# Nanobody design against the RelE toxin

The target is the addiction module toxin RelE from Alphaproteobacteria: MPWRVRFEERAKKDMKRIGSVDRERIARFIRDRIVNRSDPREIGEALAGPFSGYWKYRIGDYRIIAAIEDEVVTVVVVRIGNRREVYR

Starting nanobody (both chains are numbered sequentially): QVQLVESGGGLVQAGGSLRLSCAASGFTVSDVSIWWYRQAPGKEREWVAAIPDVGDLTWYADSVKGRFTISRDNAKNTVYLQMNSLKPEDTAVYYCNVLAAGRGGRSEEYWGQGTQVTVSA

The predicted pose of the binder on its target:
Amino acid sequence: MPWRVRFEERAKKDMKRIGSVDRERIARFIRDRIVNRSDPREIGEALAGPFSGYWKYRIGDYRIIAAIEDEVVTVVVVRIGNRREVYR
Amino acid sequence: QVQLVESGGGLVQAGGSLRLSCAASGFTVSDVSIWWYRQAPGKEREWVAAIPDVGDLTWYADSVKGRFTISRDNAKNTVYLQMNSLKPEDTAVYYCNVLAAGRGGRSEEYWGQGTQVTVSA
Repeated sequence: MPWRVRFEERAKKDMKRIGSVDRERIARFIRDRIVNRSDPREIGEALAGPFSGYWKYRIGDYRIIAAIEDEVVTVVVVRIGNRREVYR
Repeated sequence: QVQLVESGGGLVQAGGSLRLSCAASGFTVSDVSIWWYRQAPGKEREWVAAIPDVGDLTWYADSVKGRFTISRDNAKNTVYLQMNSLKPEDTAVYYCNVLAAGRGGRSEEYWGQGTQVTVSA
């Protein structure tokens, strides 16, 4: 069973600011690369410091910040943006 | 209190169509991630389709792409799964699943009771 996805409110706002072509590209990346595998951490980078416990993914100039909830087999997208915006 | 009620299952001949409904109470369907699963006798539960809780995104398993369409009707607070060109291998109990933010931001998961779909040759 593939992982499920939900978006936190800030990530929903992030997606609204992204144009439709890039939004579709990001959504396909999440579906096909992040959650369509046994462990979504495989292609992610674990973050440290104030973002300890979160994971980062890269797609072009965009970054996806996510939490991974093993107990409910869910990837929670918390931020999406370019590399300057995503850490705010 | 969150409740999910699936309906619309039944017996249909191969090539036929059915529309499943997942009626929700206790939350707004546009605010949550909604997933359809199915489980055939003797098989593991498998994912079929999803509406994540952002934009107009819809996702489908390869086995149902082009035949199934997930949609939502916010006025009725209901999610639908339109199933066309049904095959005997689509026979299963179909479940809807909801993921919502719980306290502390952790996900909470809810399932309906399921609705039986049987596709005869």

All structures and effects here come from comparing predicted complexes, not from measurement.

## The Arg4–Arg6 strand and the Ala27 helix

The first design applies Trp35Arg and Gly105Pro to the starting nanobody, our initial template, and predicted affinity decreases sharply. The model cannot place it reliably. CDR1 Trp35 lies against target Arg4 and Val5, where another arginine may be repelled. Proline could also disturb the backbone hydrogen bond from CDR3 Gly105 to target Arg6.

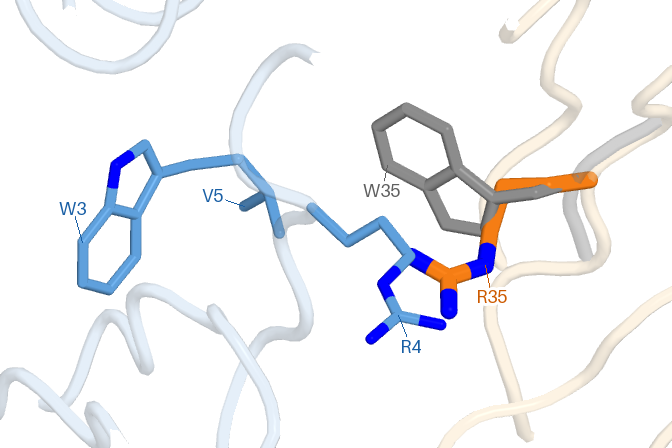
Trp35Arg overlaid on the template pose near target Trp3, Arg4 and Val5, with the old side chain gray, the new orange and the target blue. Dashes in these pictures mark polar contacts in a single prediction; the description keeps to bonds found in a majority of the models.

Leu57Phe with Ala101Arg is expected to enhance affinity, and this design becomes the template. In CDR2, Leu57 meets only target Ala27, whereas the larger ring also reaches Met15, Arg23 and Glu24. In CDR3, Arg101 forms a salt bridge with target Glu8, though it sits near the like-charged Arg6. Either gain could be responsible.

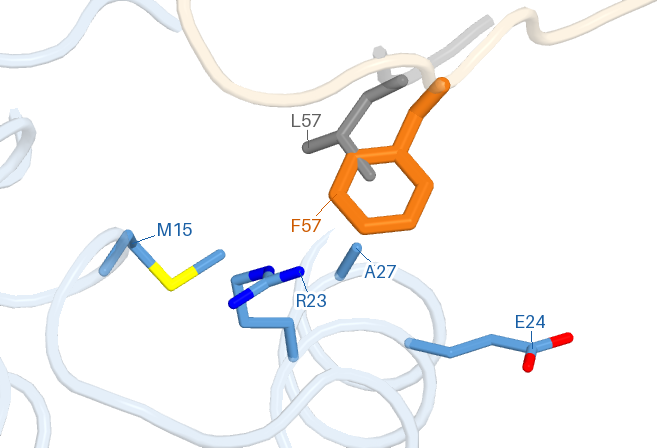
Leu57Phe with target Met15, Arg23, Glu24 and Ala27.

Asp31Glu with Leu99Gly is predicted to bind far worse, and no dependable complex emerges. CDR1 Asp31 hydrogen-bonds to target Lys12 through its backbone, which glutamate could also do. The likelier cost is therefore in CDR3, where glycine removes the leucine resting against target Arg4.

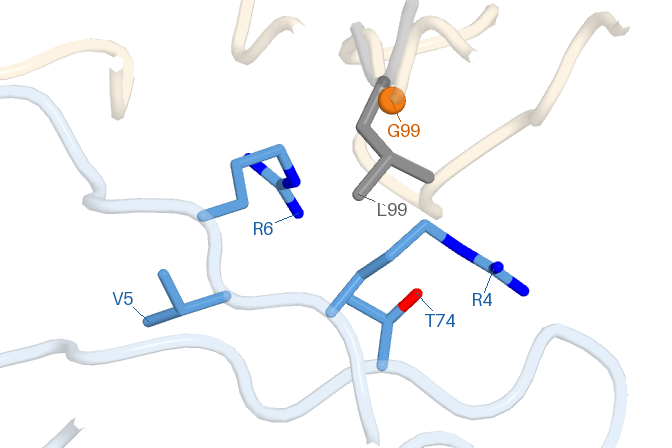
Leu99Gly with target Arg4, Val5, Arg6 and Thr74.

Arg106His with Ser107Asn is expected to reduce affinity greatly. In the template's CDR3, Arg106 only grazes the target, but Ser107 hydrogen-bonds to target Arg6 and Glu69. The variant docks differently, with Asn107 bonded to target Asn36 and His106 lacking a consistent partner. The serine's bonds may help fix the original orientation.

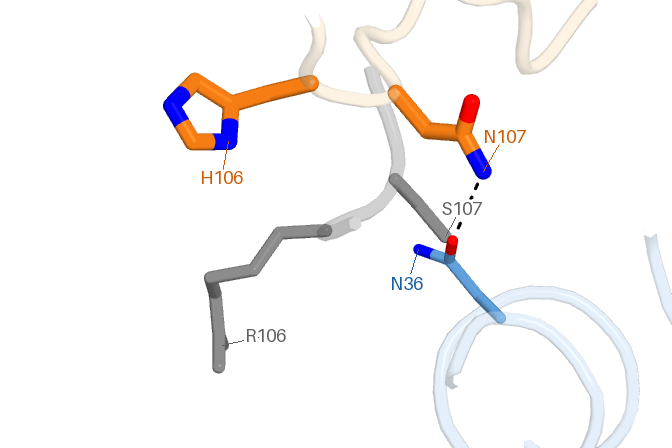
Ser107Asn and Arg106His with target Asn36, the old binder overlaid on the new pose.

With Pro52Tyr and Glu109Ala, predicted affinity again decreases steeply. CDR2 Pro52 makes faint contact with target Val5 and Phe7, and tyrosine settles against Phe7. Alanine, however, removes the salt bridge from CDR3 Glu109 to target Arg4, which may outweigh the new aromatic contact.

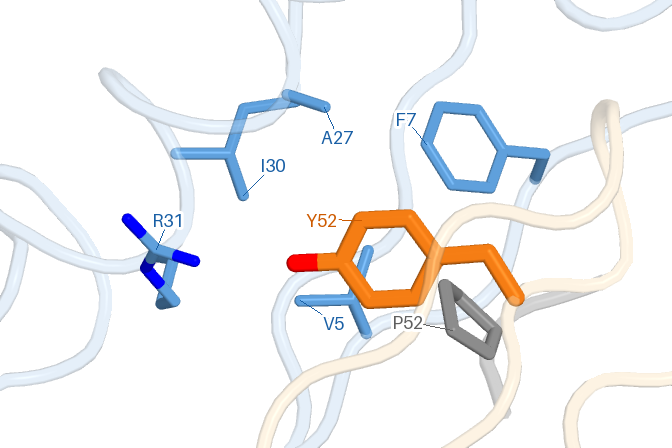
Pro52Tyr with target Val5, Phe7, Ala27, Ile30 and Arg31.

## The surface around Val5, Phe7 and Lys12

Val54Tyr with Trp59Thr, both in CDR2, is predicted to be strongly deleterious. Tyr54 keeps the valine's contact with target Phe7 and adds Met15. Trp59 spans target Met1, Val5 and Arg31, while the small threonine retains only Arg31. Losing that broad nonpolar cover is a plausible cause.

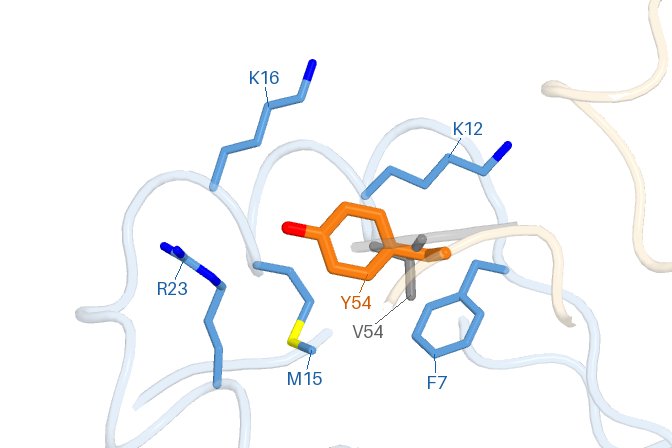
Val54Tyr with target Phe7, Lys12, Met15, Lys16 and Arg23.

Asp53Gly with Asn97Ser is predicted to be neutral, so the template stays. CDR2 Asp53 has a salt bridge to target Lys12, a hydrogen bond to the Phe7 backbone and contact with Arg6, and glycine gives these up. CDR3 Ser97 preserves the asparagine's hydrogen bond to target Arg4. A new salt bridge from binder Arg106 to target Glu71 may compensate, or Asp53 may matter less than its contacts suggest.

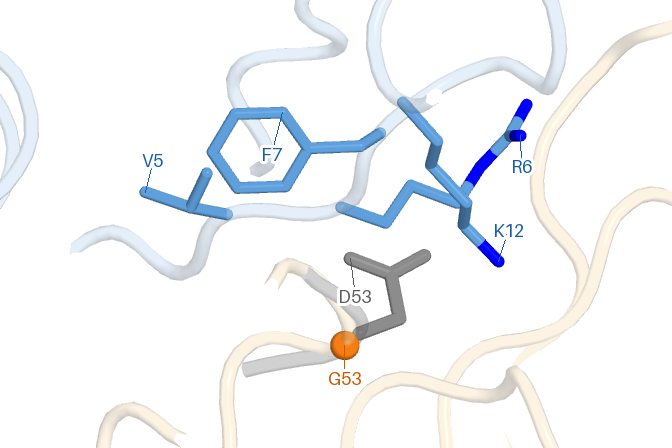
Asp53Gly with target Val5, Arg6, Phe7 and Lys12.

Ser33Val with Trp59Glu is much less likely to bind, by the model, and its placement is uncertain. Valine lacks the hydroxyl with which CDR1 Ser33 bonds to the target's Val5 backbone. Glutamate could in principle pair with target Arg31, but it replaces a large ring beside the nonpolar Val5 with a charge.

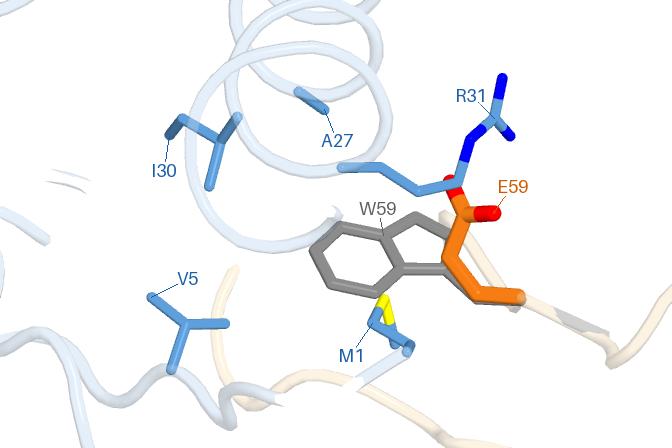
Trp59Glu overlaid on the template pose near target Met1, Val5, Ala27, Ile30 and Arg31.

Ser33Tyr with Arg106Gly is predicted to bind far worse, also without a reliable pose. Tyrosine is probably too long to reproduce the serine's bond to the target's Val5 backbone. Arg106 has little target contact to lose, although glycine could loosen CDR3.

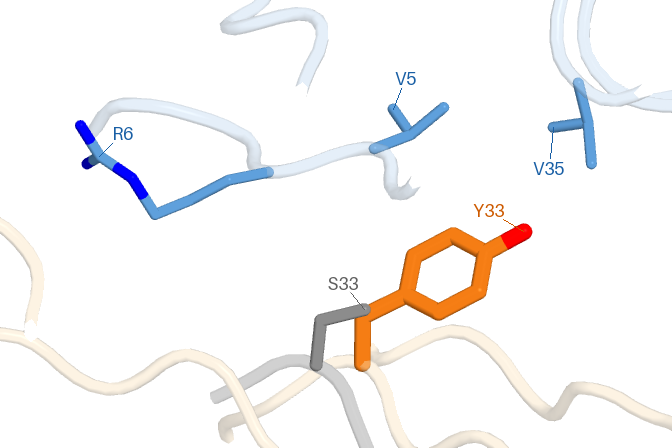
Ser33Tyr with target Val5, Arg6 and Val35.

## Charged contacts and the helical face

Arg101Leu with Arg106Lys is expected to reduce affinity substantially. Leu101 still lies against target Arg6 but cannot form the salt bridge to Glu8, and Lys106 stays marginal near target Glu69. Binder Asp31 also loses its bond to target Lys12. Relieving the like-charge contact with Arg6 appears insufficient to offset these losses.

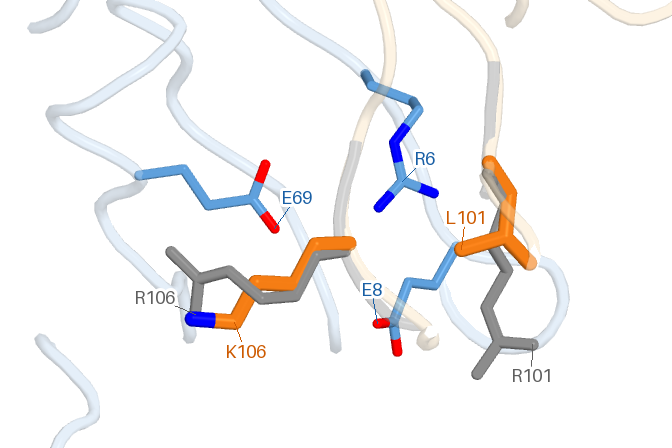
Arg101Leu and Arg106Lys with target Arg6, Glu8 and Glu69.

Asp53Glu with Trp59Asp brings a large decrease in predicted affinity and no trustworthy complex. The longer glutamate might fit poorly beside target Phe7 and Lys12. Since binder position 53 tolerates even glycine in an earlier design, suspicion falls more on replacing the tryptophan over target Val5 with a small acid.

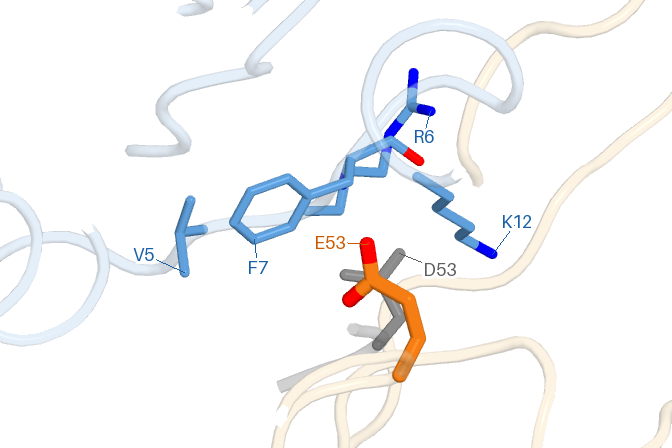
Asp53Glu overlaid on the template pose near target Val5, Arg6, Phe7 and Lys12.

Trp59Phe with Glu109Asp is predicted to be highly deleterious. The binder shifts: Phe59 moves to target Met15, Arg23 and Ala27, while Asp109 pairs with target Arg31 instead of Arg4. Both edits preserve chemical class, so ring size or side-chain reach may be what holds the alignment.

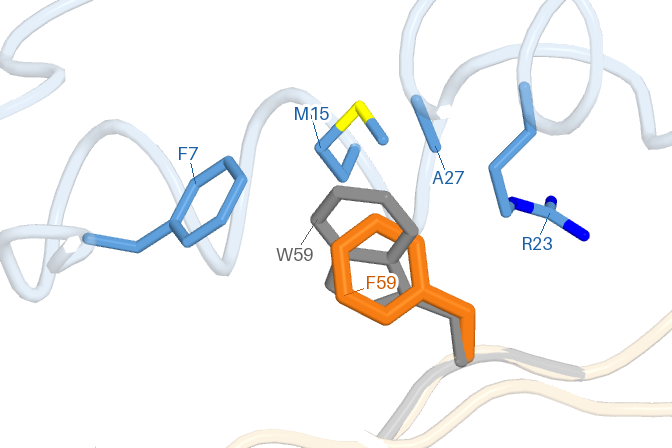
Trp59Phe with target Phe7, Met15, Arg23 and Ala27, the old binder overlaid on the new pose.

Phe57Glu with Arg101Pro is far less likely to bind, by the model, which finds no convincing arrangement. Glutamate removes the ring from target Ala27 and may be repelled by target Glu24. Proline forfeits the salt bridge to target Glu8 and constrains CDR3.

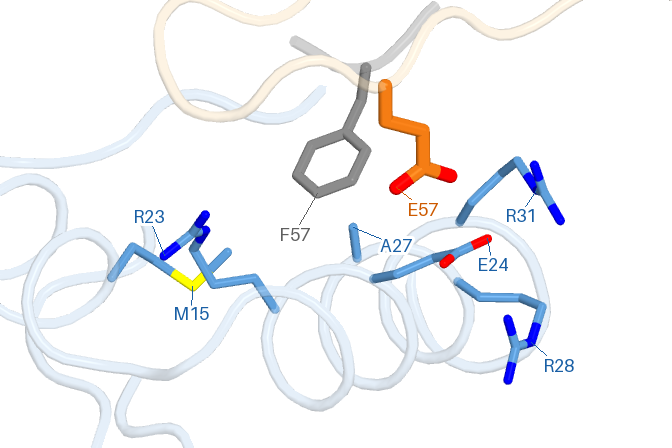
Phe57Glu overlaid on the template pose near target Met15, Arg23, Glu24, Ala27, Arg28 and Arg31.

Val54Phe with Phe57Tyr is predicted to bind much worse, and its pose is unresolved. A ring replacing the valine could crowd target Phe7, and the added hydroxyl may suit the helix around target Ala27 poorly. The contacts do not settle the cause.

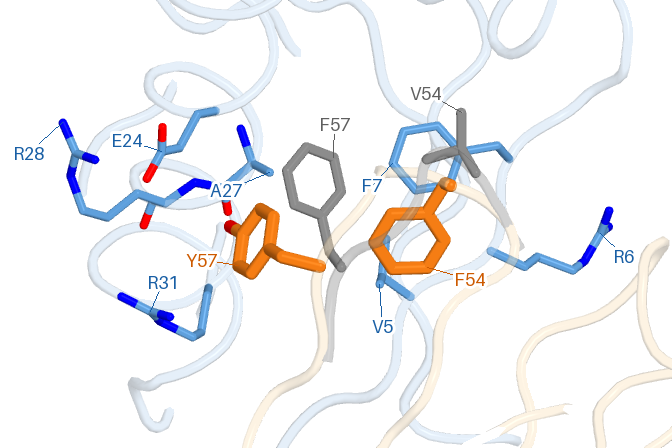
Val54Phe and Phe57Tyr overlaid on the template pose near target Val5, Arg6, Phe7, Glu24, Ala27, Arg28 and Arg31.

## Along the Val5–Phe7 strand

With Pro52Ile and Asn97Leu, predicted affinity increases, and both edits enter the template. Isoleucine turns proline's faint contact with target Val5 and Phe7 into real nonpolar packing. Leu97 gives up the hydrogen bond to target Arg4, but framework Tyr37 now supplies one. Binder Asp53 loses its salt bridge to target Lys12. The improved packing is a plausible explanation, though neither edit is tested alone.

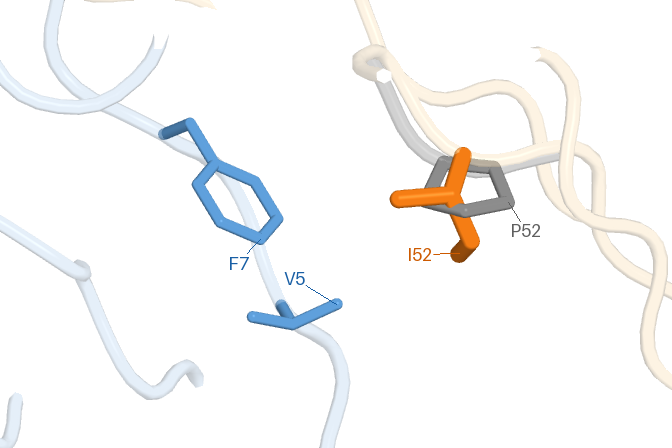
Pro52Ile with target Val5 and Phe7.

Ser33Asn with Asp53His is expected to leave affinity about unchanged and is not carried forward. Asn33 preserves the hydrogen bond to the target's Val5 backbone and also touches Phe7. His53 keeps contact with target Lys12 but drops the bond to the Phe7 backbone. This again suggests that binder position 53 has some latitude.

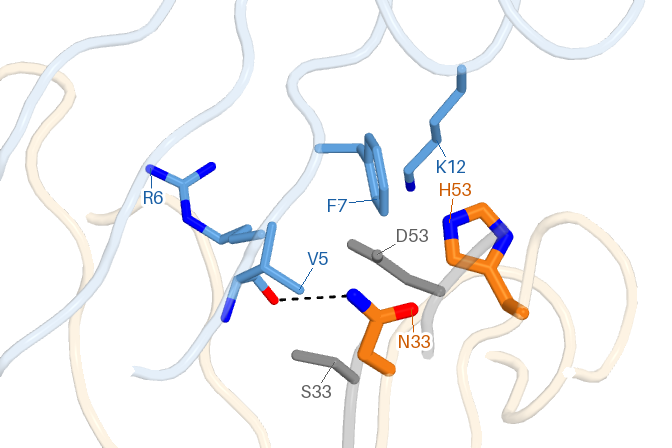
Asp53His and Ser33Asn with target Val5, Arg6, Phe7 and Lys12.

Ser33Asp with Ile52Ser is expected to reduce affinity severely. The binder docks another way, with Asp33 paired to target Lys56 and Ser52 against target Tyr87. Charged aspartate cannot donate a hydrogen bond as Ser33 can, and Ser52 offers little nonpolar surface to target Val5 and Phe7. Either could destabilize the original pose.

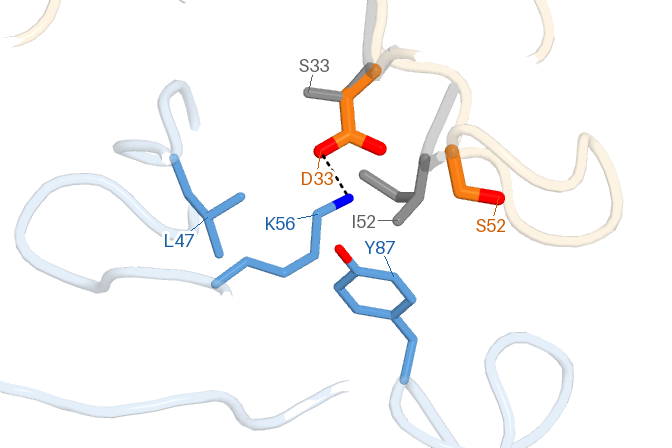
Ser33Asp and Ile52Ser with target Leu47, Lys56 and Tyr87, the old binder overlaid on the new pose.

## What the target asks of a binder

The best design carries Pro52Ile, Leu57Phe, Asn97Leu and Ala101Arg. It has a confidently modelled interface and is predicted to bind far better than the starting nanobody.

Final sequence: QVQLVESGGGLVQAGGSLRLSCAASGFTVSDVSIWWYRQAPGKEREWVAAIIDVGDFTWYADSVKGRFTISRDNAKNTVYLQMNSLKPEDTAVYYCLVLARGRGGRSEEYWGQGTQVTVSA

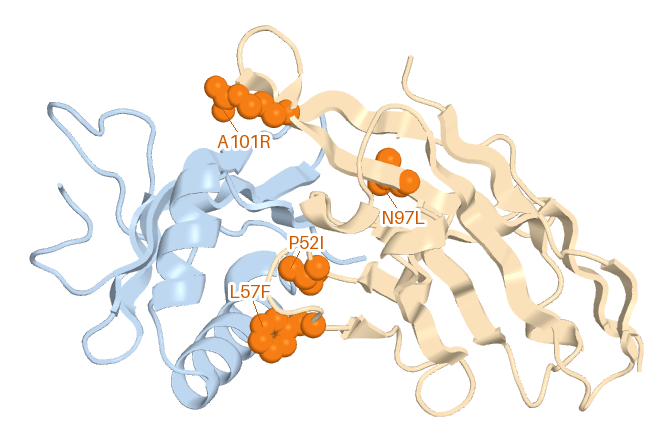
The final complex, with the target pale blue, the binder pale orange and side chains changed from the start as orange spheres.

Because every edit comes in a pair, preferences at single positions are inferences. The predictions favor nonpolar cover for the target's strand and neighboring helices: binder Trp35 and Leu99 at Arg4, Ile52 and a compact Val54 at Phe7, Trp59 across Val5 and Arg31, and Phe57 at Ala27.

They also favor well-placed polar partners. Binder position 33 suits a small, neutral hydrogen-bond donor, serine or asparagine, for the target's Val5 backbone. In CDR3, Glu109 pairs with target Arg4, Arg101 with Glu8 and Arg106 with Glu71, while Ser107 links Arg6 and Glu69. Binder positions 53 and 97 appear more permissive.

The predictions argue against shrinking Trp59, putting charges at binder positions 33, 35, 57 or 59, placing rings at 33 or 54, introducing prolines at 101 or 105, and removing the salt bridges to target Arg4 and Glu8.